Biochemist: How does a binder grip a surface where glutamates, which are costly to strip of water, lie beside nonpolar side chains? That is the problem posed by this DUF1330 domain-containing protein from Paenibacillus.

The target sequence: MYICFAEYCITPEHRQAYLAYSAQVARQGESAPTIYEGTDQPNVFVELWTAPTEAEAEVIKQERLSEQSPWHRIKEWVEGGEAKVHVWTFRPISSAIPE

The starting nanobody: QVQLQESGGGLVQAGGSLRLSCAASGRTFSTYIMGWYRQAPGKEREFVATIFSRGYAYYADSVKGRFTISRDNAKNTVYLQMNSLKPEDTAVYYCAATGYSKGFSRNVAGLNPDYWGQGTQVTVSS

Here is the predicted structure of the unmutated complex.
């Protein structure tokens, strides 16, 4: 599986608004990312989007960066704003330990 | 390449509803951002709605709350449910597809669709 990975730090005063909004937005689509928080980095969040192909992962990245995406609005709560929302795609490698 | 064909247009009284369909041939929606646009007589074509590959939607302010865009991946079809129709919704409605671009840093806020359907007429009488 390919991955589209979005990472950002939410300002502490907006944490609850972010959590409520991301839960609401996730229900608006056909599928949602799995969202993680740093184990020793409070308010650092990662969206993990999975895709079967590189082309589909790249489409998710393009969509995630679009102002029309409801996920794009999260930048309003991010420390450092839109510039600090980092979005990348990743290919699987054969050395990964299967679960 | 993708080919798009709209259907479902017609004449309806104000306050009524219509559902437009757009069939895409040759590809799945998983690689396209799909949308609806409309053009009223004497006006420029305007944005109506976008639906992303994972089902997230975005609407023009003029239709928000009244129109719903959706997709059926098994049928490669996008829909526009139009409720509470007004005479100002009268237009030719176009289905459009925006393909993925290699420009990873490209801003897609102003989508520039690569493919267009032929259009379907919607007429809302008062």

Structural biologist: Every structure and binding verdict here comes from prediction, not measurement. Numbering is sequential along each chain, with no antibody scheme. Initially, the binder's CDR2 reaches from target W49 and W71 to E63 and Q68, while CDR1 and CDR3 meet the helix bearing E63. Each step is compared with the reference, the best design so far.

Biochemist: What is the expected affinity change for Y100F with A109L?

Structural biologist: An increase, so this becomes the reference. In CDR3, F100 lacks tyrosine's hydroxyl and trades target E58 for E63, keeping V59 and Q62. L109 rests against target Q68, which alanine only grazed, and binder V108 joins it. Better nonpolar packing may explain the gain, but neither edit is tested alone.

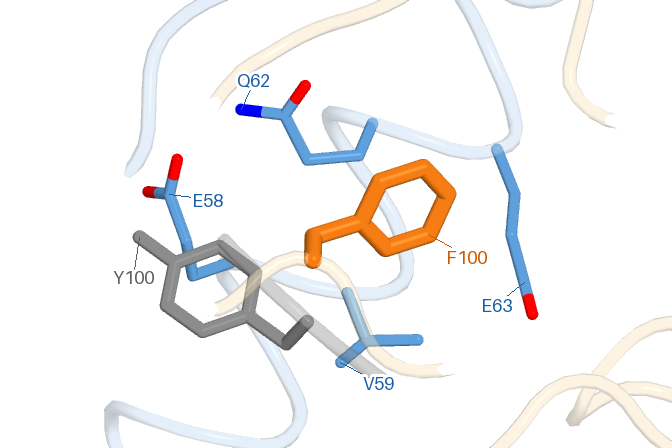
Y100F beside target E58, V59, Q62 and E63, with the old side chain gray, the new one orange and target residues blue. Each close-up shows one of several predicted models, with close polar atoms joined by dashes; the description keeps to bonds found in a majority of the models.

Biochemist: Do Y56W, F100L, K102P and F104Q strengthen binding?

Structural biologist: Yes, predicted binding strengthens, and all four are carried forward. In CDR2, W56 keeps tyrosine's contacts around target W49, P70 and W71, adds A26 and A32, and hydrogen-bonds to the backbone of V25 instead of S31. The larger ring plausibly fills this patch better. In CDR3, P102 gains target E58, L100 loses V59, and Q104 gives up Q62 and L65. The credit cannot be divided.

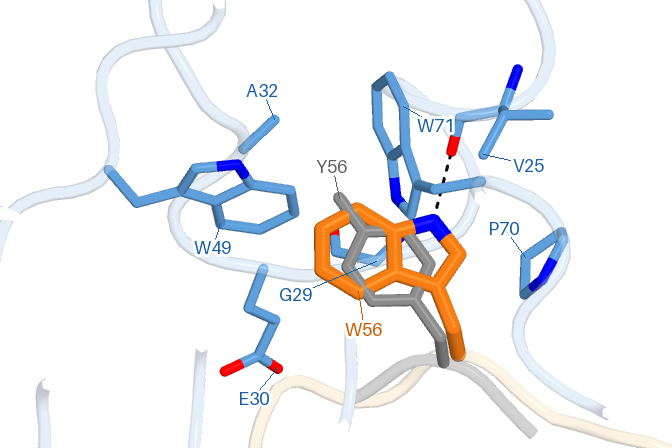
Y56W among target V25, A32, W49, P70 and W71.

Biochemist: With F52M, S53G, G55R and Y58L, would the binder hold on more firmly?

Structural biologist: No, far less firmly in the prediction, and no reliable pose emerges. In the reference, binder F52 lies against target E63, S66, Q68 and S69, binder S53 hydrogen-bonds to E63, and binder Y58 meets Q68. Removing two rings and a hydroxyl may undo that arrangement, and arginine could crowd target Q28 and G29.

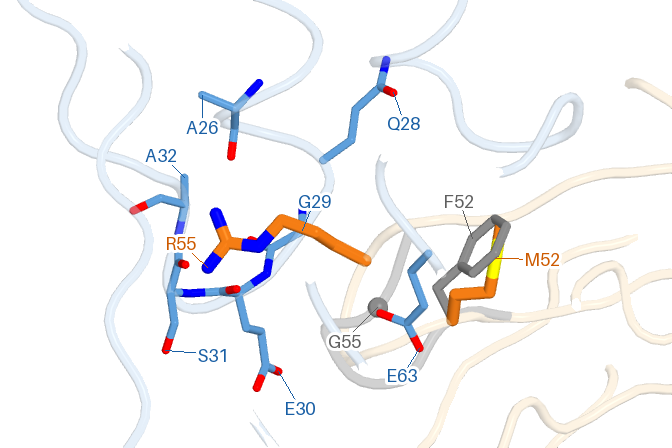
F52M and G55R laid onto the earlier pose, near target Q28, G29 and E63.

Biochemist: Does binding get worse or better with I33N, W56L, S101Y and P102H?

Structural biologist: Much worse, the prediction says, with no trustworthy placement. Leucine probably cannot cover the target patch around W49 as tryptophan does. But the edits also replace binder I33, against target E63, and binder P102, against target E58, so the cause is uncertain.

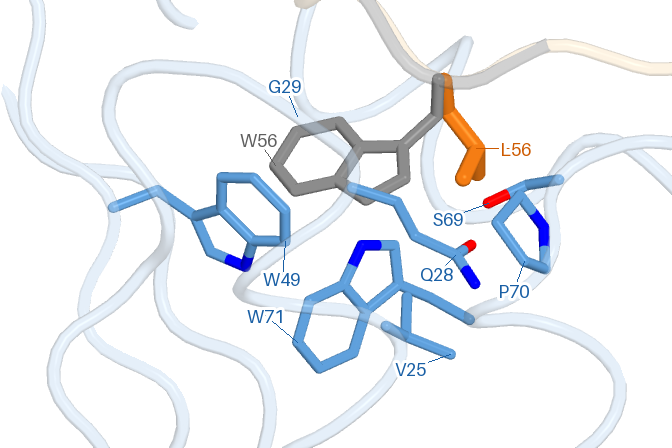
W56L laid onto the earlier pose, among target V25, W49, P70 and W71.

Biochemist: What affinity change is expected from F52M, R54T, N107I and L109Y?

Structural biologist: A large decrease, and the binding mode is unresolved. In the reference, binder R54 lies along target S31 and I60 and hydrogen-bonds to the backbone of target T50, a reach threonine probably lacks. Binder F52, N107 and L109 all meet target Q68, so several supports may fail together.

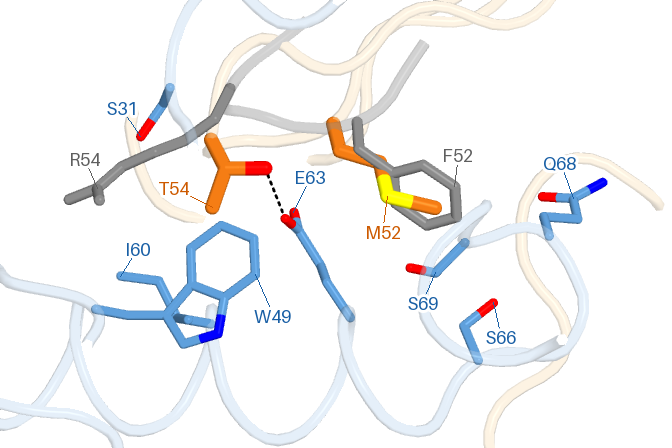
R54T and F52M with target S31, I60, E63 and Q68.

Biochemist: Does S30R with S101G strengthen binding?

Structural biologist: No, predicted binding stays about the same, and the reference stands. In CDR1, R30 forms a salt bridge with target E56, which serine hardly reached. Binder position 101 only brushes target Q62 either way. An exposed salt bridge may barely repay the cost of shedding water.

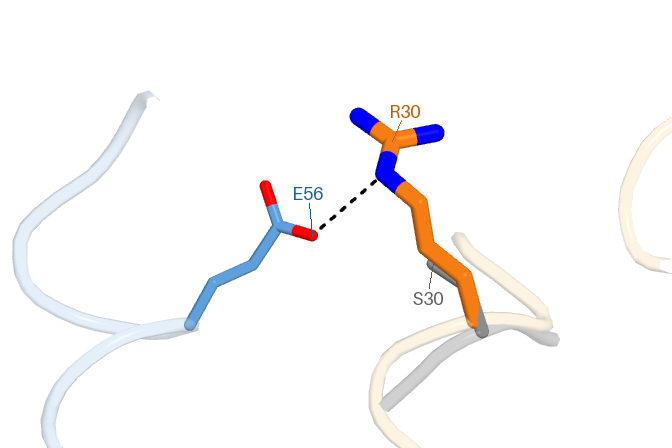
S30R beside target E56.

Biochemist: Would pairing S30R with N112P give a firmer hold?

Structural biologist: No, a weaker one is predicted. This time R30 makes no lasting contact, and binder position 112 makes none before or after. Binder F52 and R106 lose contacts with target S66. Proline might reshape CDR3, but the edited residues' own contacts do not explain the result.

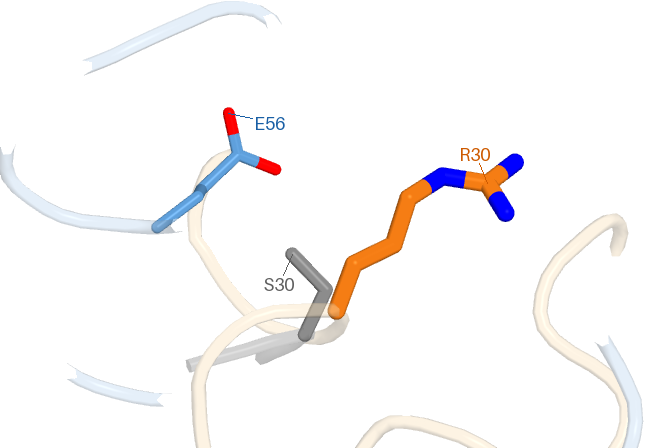
S30R shown with target E56.

Biochemist: Is binding worse or better with I33T, W56M and P102Y?

Structural biologist: Far worse by prediction, without a dependable pose. These positions also changed in the fourth step. Flexible methionine may be a poor substitute for a broad ring against target W49 and W71, though disturbed packing at target E63 and E58 could matter too.

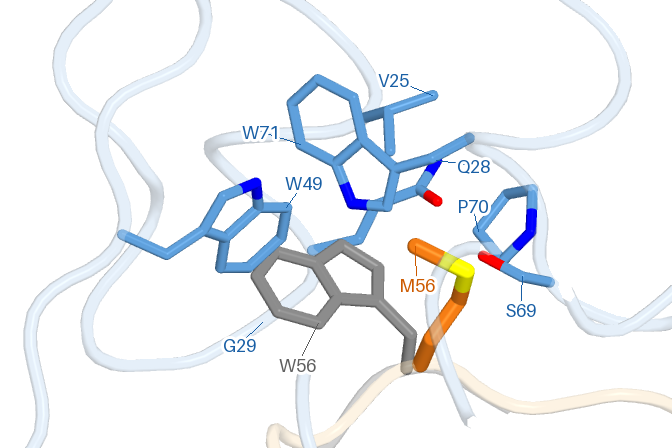
W56M laid onto the earlier pose, near target V25, W49, P70 and W71.

Biochemist: What is the expected affinity change for S30R, T31L and S101N?

Structural biologist: An increase, making this the new reference. In CDR1, L31 settles against target A55, E56 and V59, where threonine made only glancing contact, and R30 pairs with E56 again. Binder N101 still just skims target Q62, which binder P102 now contacts. Since earlier steps containing S30R brought no gain, leucine on this partly nonpolar helix face is a plausible contributor, though it is not isolated.

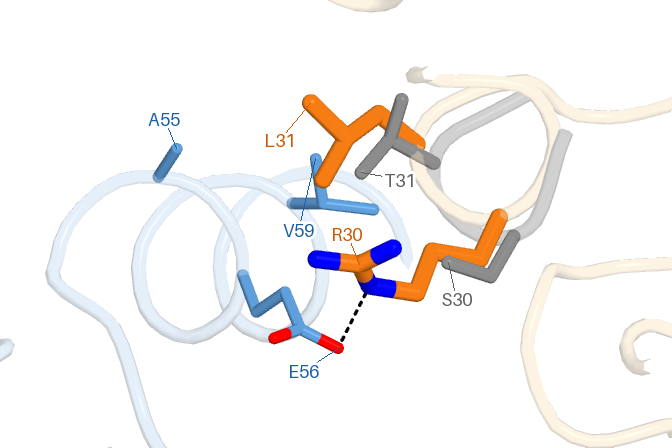
T31L and S30R against target A55, E56 and V59.

Biochemist: Do L100I, N101D, P102V and R106L strengthen binding?

Structural biologist: No, computed binding gets much weaker. Binder R106 had a salt bridge with target E82 and a backbone hydrogen bond with E67. Leucine loses both and moves to target Q62, E63 and S66. Binder L31, I33 and F52 also lose contacts. Removing a positive charge while adding a negative one probably suits this acidic surface poorly.

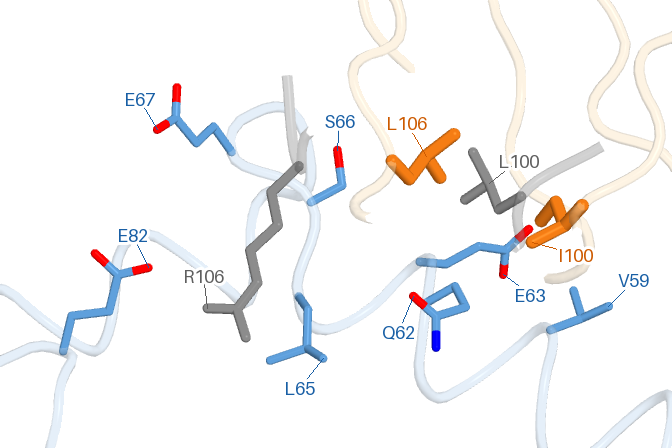
R106L and L100I with target V59, Q62, E63, S66, E67 and E82.

Biochemist: Would the binder hold more firmly with S53I, R54K, Y58T and P102T?

Structural biologist: No, it is predicted to hold far less firmly, and cannot be placed with confidence. Isoleucine lacks the hydroxyl that binder S53 offers target E63. Lysine keeps the charge of binder R54 but may miss its hydrogen bonds to the target backbone at S31 and T50. Either new threonine could also cost packing.

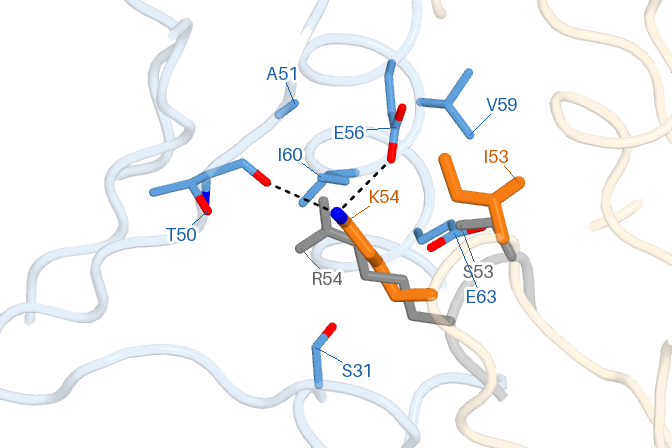
R54K and S53I near target S31, T50, I60 and E63.

Biochemist: Do R30S, F52Y, Y58L and R106F make binding worse or better?

Structural biologist: Much worse is the expectation, with no credible pose to inspect. The binder loses the arginines that pair with target E56 and E82, and both CDR2 rings against target Q68 are altered. Lost charge pairing and disturbed packing are both reasonable guesses.

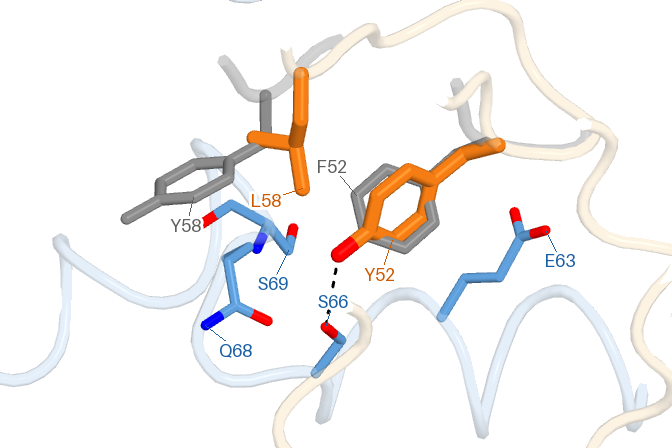
F52Y and Y58L beside target E63, S66, Q68 and S69.

Biochemist: How is affinity expected to change with R54Y, V108Y and L109V?

Structural biologist: It falls sharply, and the complex has no reliable geometry. Tyrosine is unlikely to reproduce the multiple hydrogen bonds of binder R54. In CDR3, added bulk at 108 and a shorter side chain at 109 could also upset the fit around target Q68.

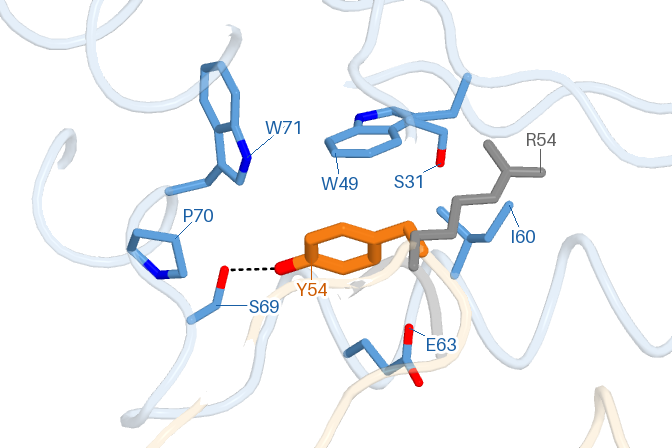
R54Y among target S31, W49, I60 and E63.

Biochemist: Does reverting two positions, L31T and W56Y, strengthen binding?

Structural biologist: No, modelled binding gets weaker. Binder T31 keeps target E56 and V59 but loses A55. Binder Y56 loses target A26 and A32, and its hydrogen bond returns from the backbone of V25 to that of S31. This suggests that broader coverage helps, without showing which position matters more.

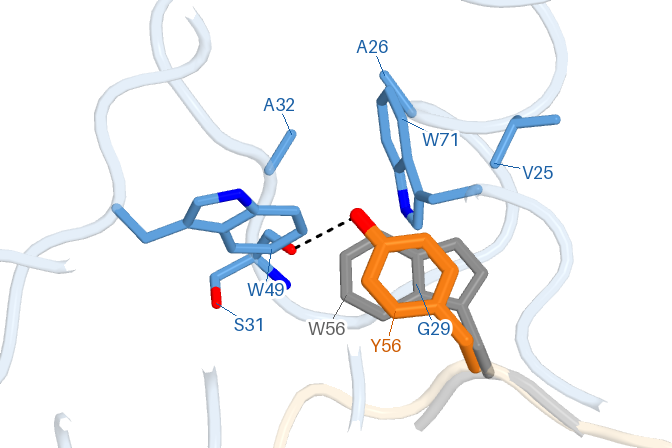
W56Y with target V25, A26, S31, A32, W49 and W71.

Biochemist: Would L100M with P102T make the hold firmer?

Structural biologist: No, the predicted hold is far weaker. Binder M100 trades target E63 for V59, and T102 loses proline's contacts with target E58 and Q62. Proline's rigidity may help shape CDR3, since these modest contact changes hardly explain so large a drop.

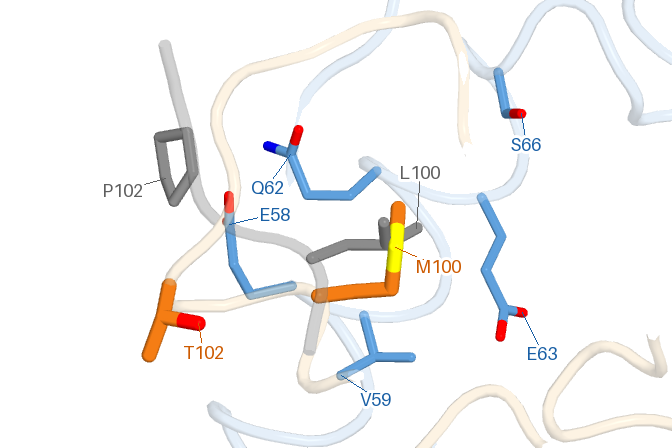
L100M and P102T beside target E58, V59, Q62 and E63.

Biochemist: Does binding get worse or better with R54T, W56Y, L100R and R106G?

Structural biologist: Far worse, according to the prediction, and the pose shifts. Binder G106 loses target L65, E67 and E82, while R100 scarcely reaches the target helix. Binder T54 keeps backbone pairing with target E30 but loses the bond to target T50, and Y56 no longer meets A32. New contacts with target Q68 apparently do not compensate.

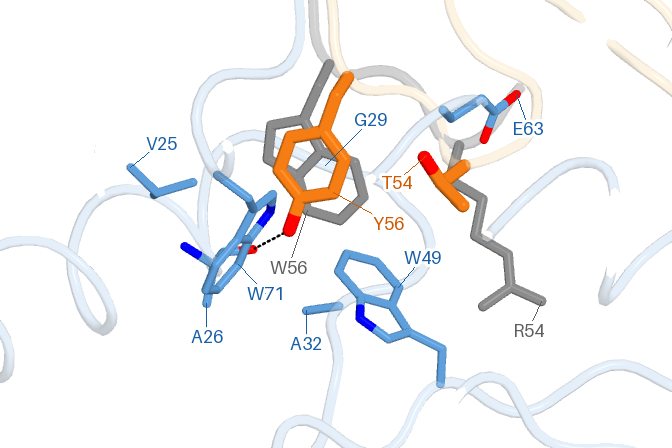
W56Y and R54T near target V25, A26, A32, W49 and W71.

Biochemist: Which design is best overall?

Structural biologist: The reference from the ninth step, predicted to bind far better than the start, with a confidently modelled interface. It carries S30R, T31L, Y56W, Y100L, S101N, K102P, F104Q and A109L.

Its sequence: QVQLQESGGGLVQAGGSLRLSCAASGRTFRLYIMGWYRQAPGKEREFVATIFSRGWAYYADSVKGRFTISRDNAKNTVYLQMNSLKPEDTAVYYCAATGLNPGQSRNVLGLNPDYWGQGTQVTVSS

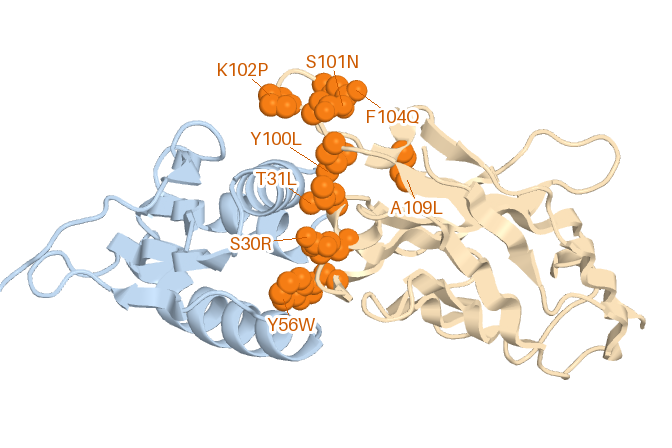
The whole final complex, with the target pale blue, the binder pale orange and side chains that differ from the start as orange spheres.

Biochemist: So what does this target want from a binder?

Structural biologist: The predictions favor a CDR2 with a broad aromatic, W56, on the target patch around W49 and W71. Beside it, they favor the rings of F52 and Y58 against target Q68, the small hydroxyl of S53 for target E63, and R54 donating hydrogen bonds to the target backbone.

Around that core, they favor nonpolar binder residues L31, I33, L100 and P102 along the target helix, binder N107, V108 and L109 around target Q68, and R106 paired with target E82. A salt bridge from binder R30 is compatible but shows no clear benefit of its own.

They argue against shrinking the CDR2 aromatics, replacing binder R54, P102 or R106, and making CDR3 more acidic. Because every step combines edits, each of these preferences remains an inference.